The target, a DUF6883 domain-containing protein from a Gemmatimonadota bacterium: MNRSEAYIADEKLTYLLHDESKNGLFVLLGYDDHNVEDLRRGLLVIVRTQPLTERIATEHGTKYIILGYIDTPSYGLFHLRTVWFVRQGETALRFVTAVPQRS

The starting binder, a nanobody numbered sequentially along its chain: QVQLQESGGGLVQAGGSLRLSCAASRSILDIFKVNWYRQPPGMQRELVATIYGNGSTKYADSVKGRFTISRDRARNTVYLQMNSLKPEDTGVYYCNARALDEDTDEVAKYWGQGTQVTVSS

Folding the sequences together gives this model.
């Protein structure tokens, strides 16, 4: 995998902000459509700078779990568990999701 | 889970002051925001003040300059200092917290039971 090639599709940012399964978490942290590029940058800093926590092989590629903090507009530093995927035969990390990391 | 208990309500004459307390069962630094709402007689609840996890605050226009929301991390409590009270401030005051559910890590809302504030003319 190549961390410098990590990317986040626009629809994943829409998912984080607006999908019912996220229950408004990133909005509560202070993100909206106006500042969503700050969220993108924070997530990319995590994948590019933080150590790998877990590596999970699958039939179609590898999941990478990377923990890190994001400096959020309304809360301050918030600990995230970020999930990335690399297809078999590729090197770029594709963003999948982010959830709260406890403690 | 977050348990909230309000206190400090009562009867006060117009122009007077009260301080409401909202004691939280969990560190207030782990809560995304704490709101004070009020419900005037015969009306729907309305947002009065908010304190966010980073310490920033917001107020309804009707209370700006008279009410102050603050927190005391050592006592795990959020306060609403209410000065220059008016009869229209009468109502049941509720605190509300937005935080993660400790079991599911899903965003949840938690409400206190409310405390009555009555401002007489």
């Amino acid at each position: 995998m190549n961390r410098s090639e990590a990317y986040i599709a626009d629809e994943k940012l829409t998912y984080l902000l607006h999908d019912e399964s996220k229950n408004g978490l990133f909005v509560l942290l202070g993100y909206d459509d106006h500042n969503v590029e700050d969220l993108r940058r924070g997530l990319l800093v995590i994948v590019r700078t933080q150590p790998l926590t877990e590596r999970i092989a699958t039939e179609h590629g590898t999941k990478y779990i990377i923990l890190g903090y994001i400096d959020t507009p309304s809360y301050g530093l918030f600990h995230l568990r970020t999930v990335w995927f690399v297809r078999q035969g590729e090197t770029a990390l594709r963003f999948v999701t982010a959830v709260p990391q406890r403690s | 889970q977050v348990q909230l208990q309000e206190s400090g309500g009562g009867l006060v004459q117009a122009g007077g002051s009260l301080r409401l307390s909202c004691a939280a069962s969990r560190s207030i630094l782990d809560i995304f925001k704490v709101n004070w709402y009020r419900q005037p007689p015969g009306m729907q609840r309305e947002l009065v003040a908010t304190i966010y996890g980073n310490g920033s605050t917001k107020y309804a226009d009707s209370v700006k300059g008279r009410f102050t929301i603050s927190r005391d991390r050592a006592r795990n409590t959020v306060y609403l200092q209410m000065n220059s009270l008016k009869p229209e401030d009468t109502g049941v005051y509720y605190c509300n917290a937005r935080a993660l559910d400790e079991d599911t890590d899903e965003v949840a809302k938690y409400w206190g039971q409310g405390t009555q504030v009555t401002v007489s003319s």

The target site combines a helical patch (S21, L25, L28, L29), strand residues (Y75, G76, F78, V99, P100) and loop residues (N23, P73, S74, R102). The binder's CDR1 sets F32 among the leucines and aromatic rings, CDR2 hydrogen-bonds to P73 and S74, and CDR3 spans N23 to R102.

Nothing here has been made or measured: all structures and binding effects are predictions. Each candidate is built on the best design so far, the baseline.

## Candidate 1

Much tighter binding is computed for D30Q+E106N. Binder D30 only grazes target Y75, whereas Q30 lies against both Y75 and F78. A longer, neutral side chain plausibly suits these rings better than a carboxylate, although N106 also gains a faint contact with target N23. Both substitutions enter the baseline.

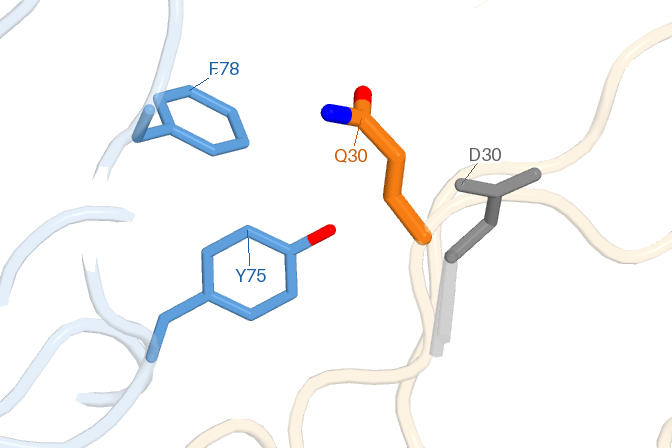
D30Q beside target Y75 and F78, with the old side chain gray, the new one orange and target residues blue. In every panel, a dashed line is a polar contact in that particular model; the text follows the consensus of the predictions, so the two can differ.

## Candidate 2

Predicted binding by F32Y+Y52E+V107Q trails the baseline badly, and no reliable pose emerges. In the baseline, F32 nestles among target L25, L28, L29, Y75 and F78, Y52 touches S74, and V107 meets N23 and L25. Each replacement is more polar, which may be costly on a largely hydrophobic surface.

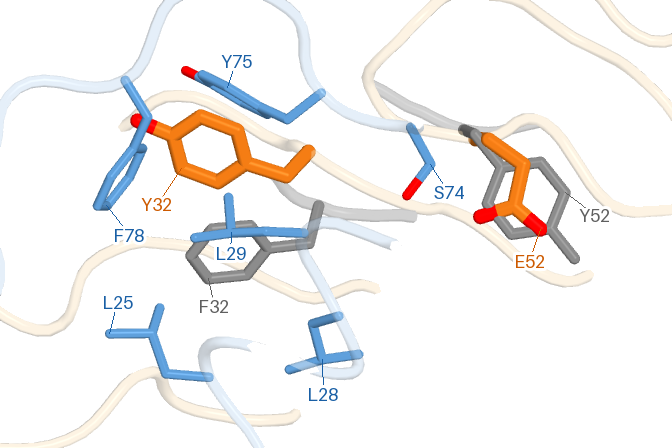
F32Y and Y52E laid onto the earlier pose, with target L25, L28, L29, S74, Y75 and F78.

## Candidate 3

The modelled affinity of L29E+N54T is lower than the baseline's. T54 keeps the backbone hydrogen bond to target S74 but loses the bond N54 makes to the P73 backbone, perhaps because threonine is shorter. Binder position 29 makes only glancing contact before and after.

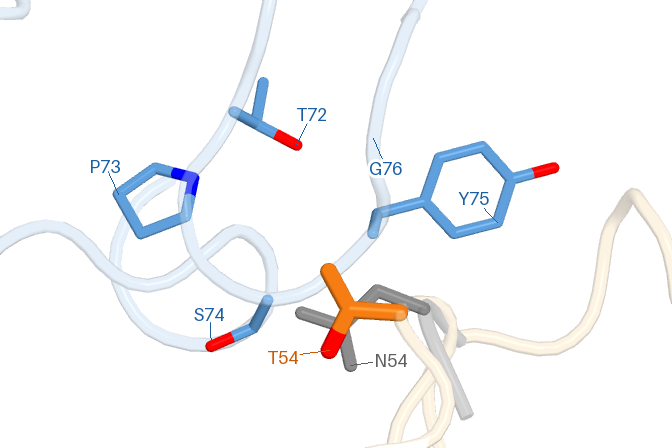
N54T beside target P73, S74 and Y75.

## Candidate 4

I31V+K33M+D101P should bind more tightly than the baseline. M33 replaces lysine against target L28, offering an uncharged, hydrophobic partner. P101 gains a backbone hydrogen bond to target R102 where D101 had no lasting contact, possibly by stiffening CDR3. Position 31 still just brushes target Y75. All three are carried forward.

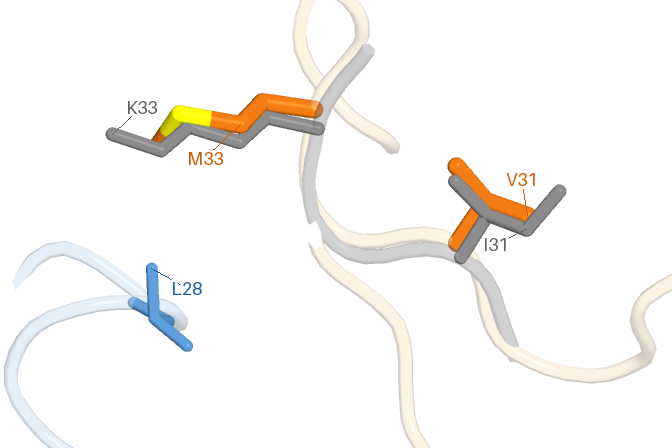
K33M and I31V, with target L28.

## Candidate 5

F32T+R98T+L100P is predicted to be strongly unfavorable for binding, and the model cannot place the binder with confidence. Threonine probably fills too little of the space F32 occupies. The other substitutions shorten the side chains that reach target L28 and P100, so several contacts are at risk together.

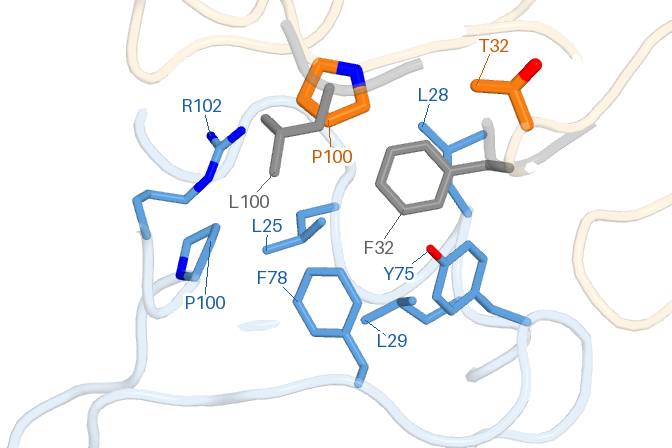
F32T and L100P laid onto the earlier pose, with target L25, L28, L29, Y75, F78, P100 and R102.

## Candidate 6

Calculation gives much weaker binding for L29K+V31A+R98L+D105E. L98 still touches target L28, and E105 remains marginal. CDR1, however, loosens: positions 29 and 31 lose their light contact with target Y75, Q30 leaves Y75 and F78, and F32 leaves target L29. New contacts elsewhere with target P100 and N23 apparently do not compensate.

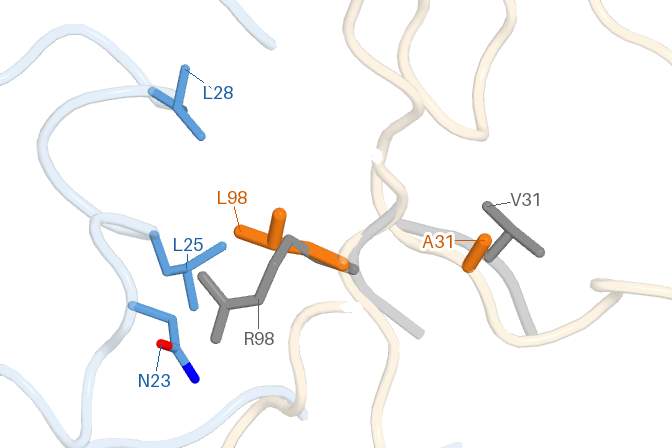
R98L and V31A, with the old binder laid onto the new pose, near target N23, L25 and L28.

## Candidate 7

In the model, Q30W+N54W+R98Y+T104D falls far behind the baseline and has no dependable pose. Tryptophan cannot be expected to reproduce the N54 bond to target P73, and three new aromatic rings may crowd the interface. The T104 backbone bond to target R102 is also at stake.

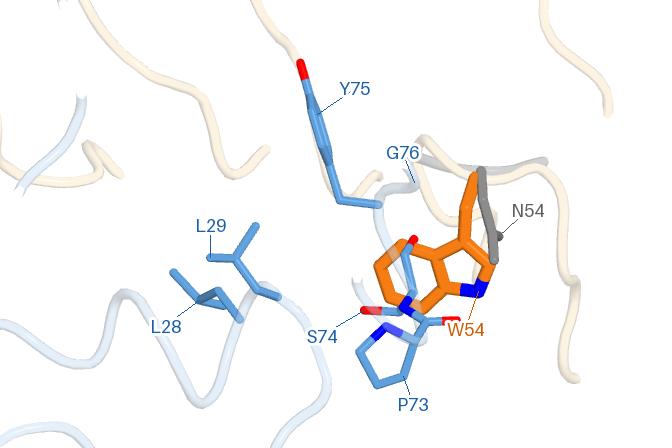
N54W laid onto the earlier pose, near target P73, S74 and Y75.

## Candidate 8

The predicted affinity of Q30E+T104S+K109E is far lower than the baseline's. The contacts do not explain this: E30 still meets target Y75 and F78, S104 keeps the backbone bond to R102, and position 109 stays clear of the target. One possibility is that an acid beside the rings is costly, as suggested for D30.

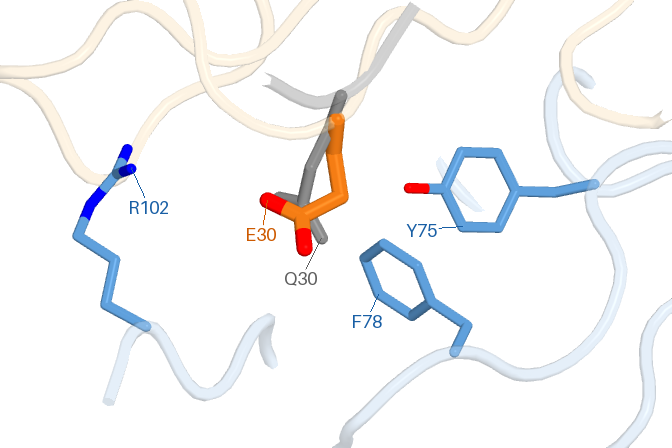
Q30E with target Y75, F78 and R102.

## Candidate 9

F32L+R98K+T104S+D105T is expected to bind more tightly than the baseline. L32 touches only target L28 and Y75, but binder L100 now reaches F78, and Q30 trades its F78 contact for a hydrogen bond to Y75. The smaller leucine may let its neighbors settle differently.

T105 rests against target P100 and R102, which D105 hardly reached, while K98 and S104 preserve their predecessors' contacts. All four join the baseline, so T104S is tolerated in this setting.

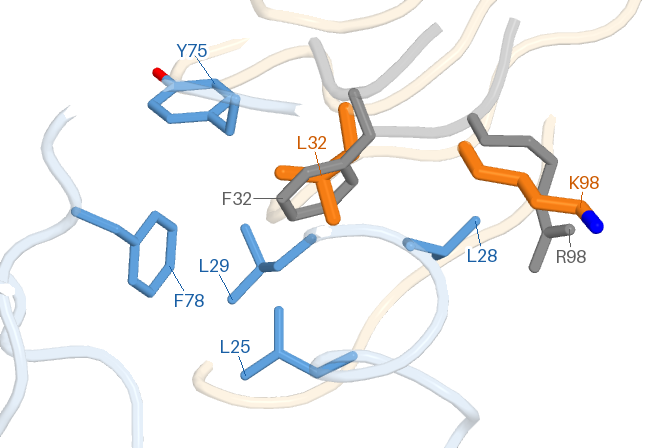
F32L and R98K, with target L25, L28, L29, Y75 and F78.

## Candidate 10

M33V+L100Q+P101W is strongly unfavorable for predicted binding and yields no trustworthy pose. Glutamine puts a polar group where leucine covers target F78 and P100. Valine may fall short of target L28, and losing proline may unsettle the backbone bond to target R102.

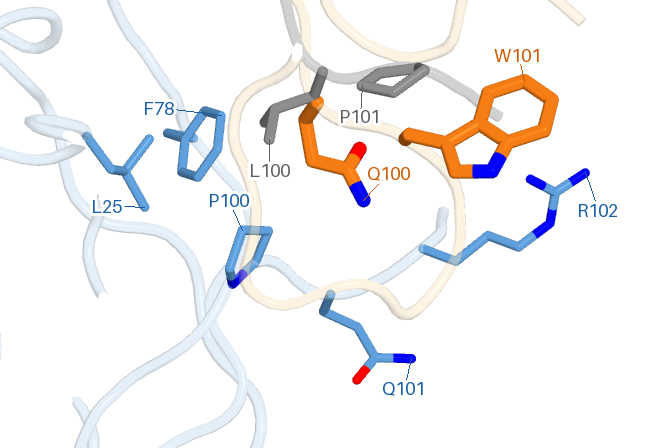
L100Q and P101W near target L25, F78, P100 and R102.

## Candidate 11

The computed result for L29G+V31R+G53A+L100D is much weaker binding, with the pose unresolved. Aspartate would bring a charge to target F78 and P100. Binder G53 bonds backbone to backbone with target S74, a close approach that may leave little room for a methyl group. The baseline's L29 and V31 make only faint contacts.

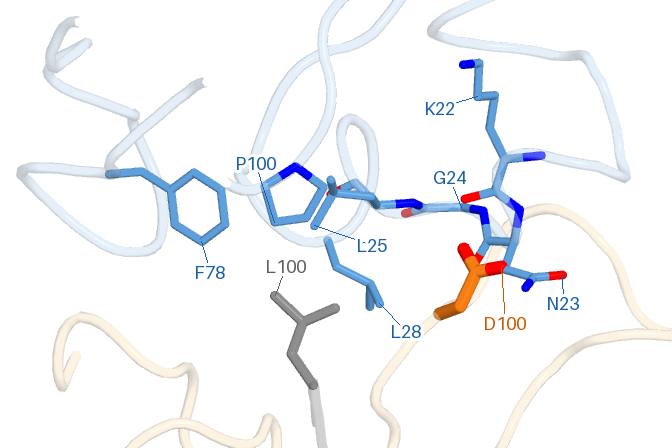
L100D laid onto the earlier pose, near target L25, L28, F78 and P100.

## Candidate 12

Modelled binding by L32I+Y52F+G53R+L100A lags far behind the baseline, without a convincing pose. I32 and F52 are conservative replacements facing target L28, Y75 and S74. Likelier causes are arginine at the close G53 contact and alanine's poor reach toward target F78 and P100.

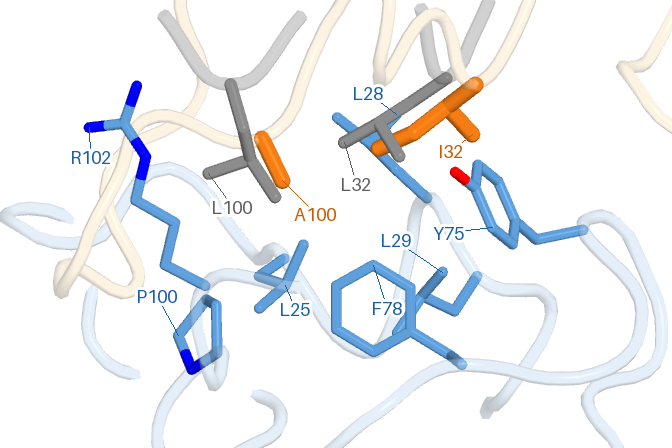
L32I and L100A, with target L25, L28, L29, Y75, F78, P100 and R102.

## Candidate 13

N54Q+L100F+V107L has a much lower predicted affinity than the baseline and no settled pose. Each substitution keeps the chemical character but adds size: at target P73, at F78 and P100, and at N23, L25 and L28, respectively. Fit therefore seems to matter as well as chemistry.

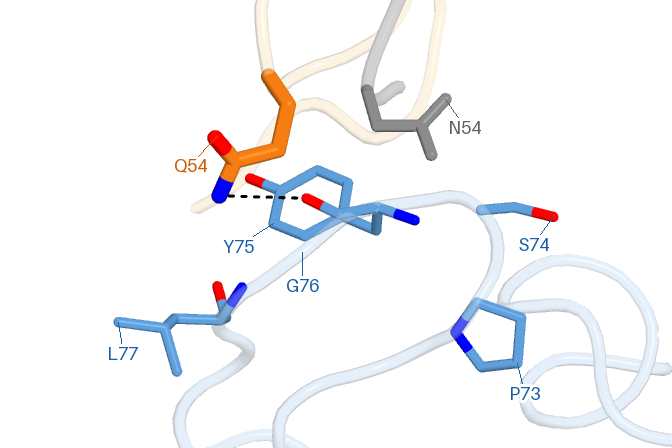
N54Q beside target P73, S74 and Y75.

## Candidate 14

Q30G+M33R+K98Y should bind less tightly than the baseline. R33 adds hydrogen bonds to the backbone of target V27 and L28, N106 bonds to N23, and Y98 keeps contact with L28. These gains seem outweighed by the loss of the Q30 bonds to target Y75 and R102 and of the T105 contact with P100.

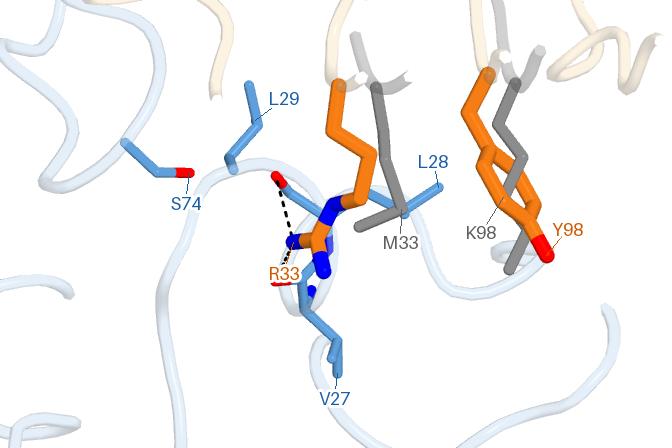
M33R and K98Y, with target V27, L28, L29 and S74.

## Candidate 15

By prediction, Q30I+V31M+N54T is highly unfavorable for binding. I30 touches target Y75 and R102 but lacks glutamine's hydrogen-bonding amide, and T54 again misses the P73 bond. M31 stays peripheral. Binder Y52 also leaves target S74, and S104 loses its bond to R102. Proximity apparently does not replace these polar links.

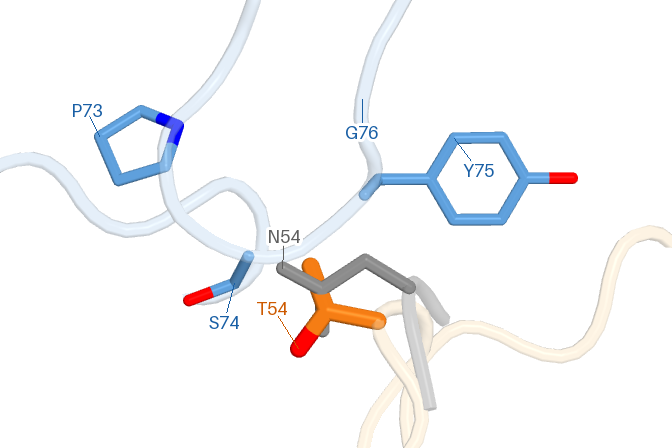
N54T with target P73, S74, Y75 and G76.

## Candidate 16

Tighter binding is computed for Y52R+K58D+D103G. R52 touches target S74 as tyrosine did, and position 58 makes no lasting contact in either form. G103 now skims target R102, while L100 gains both contact and a backbone hydrogen bond with it. Glycine's flexibility may help CDR3 close around this arginine, though no variant isolates that effect. All three are kept.

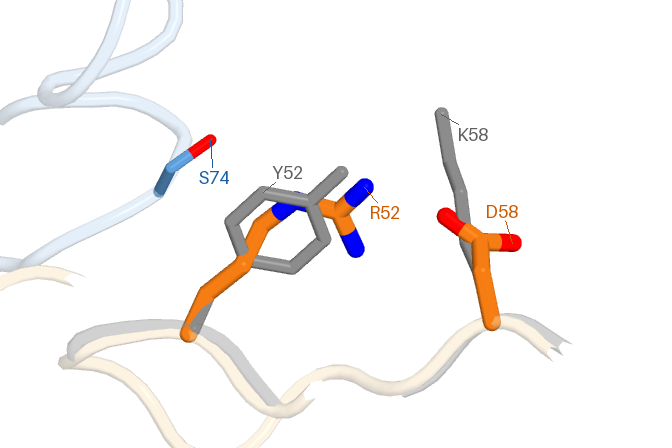
Y52R and K58D, with target S74.

## The final design

Candidate 16 is the best overall, with a confidently modelled interface and far better predicted binding than the start. It carries D30Q+I31V+F32L+K33M+Y52R+K58D+R98K+D101P+D103G+T104S+D105T+E106N.

Final sequence: QVQLQESGGGLVQAGGSLRLSCAASRSILQVLMVNWYRQPPGMQRELVATIRGNGSTDYADSVKGRFTISRDRARNTVYLQMNSLKPEDTGVYYCNAKALPEGSTNVAKYWGQGTQVTVSS

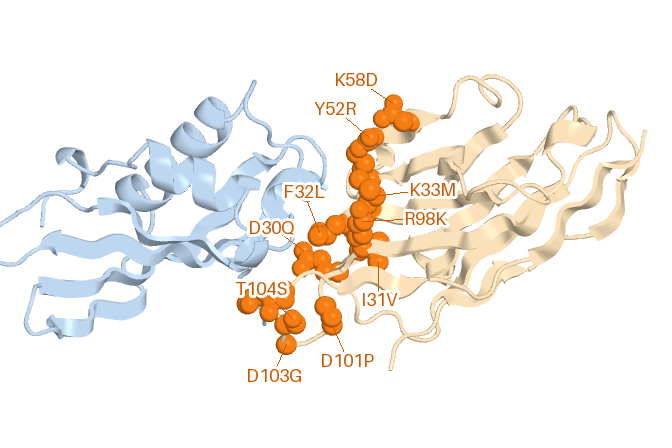
The final complex, with the target pale blue, the binder pale orange and side chains that differ from the start as orange spheres.

## What this target wants

Because substitutions arrive in groups, preferences at single positions are inferences. Over target L25, L28, Y75, F78 and P100, the predictions favor well-fitted hydrophobic side chains: leucine or phenylalanine at binder position 32, methionine at 33, leucine at 100 and valine at 107. Lysine or arginine at 98 adds contact with L28.

Around this core they favor precise hydrogen bonds. Binder Q30 engages target Y75 and R102, G53 and N54 hold the P73–S74 loop, and the CDR3 backbone at 100, 101 and 104 grips R102, with T105 against V99 and P100.

They disfavor an acid or the loss of the amide at 30, polar residues at 32, any side chain at 53, and the replacements tried at N54, L100 and V107. Every candidate that alters L100 loses a reliable pose, whether the new residue is smaller, larger or more polar.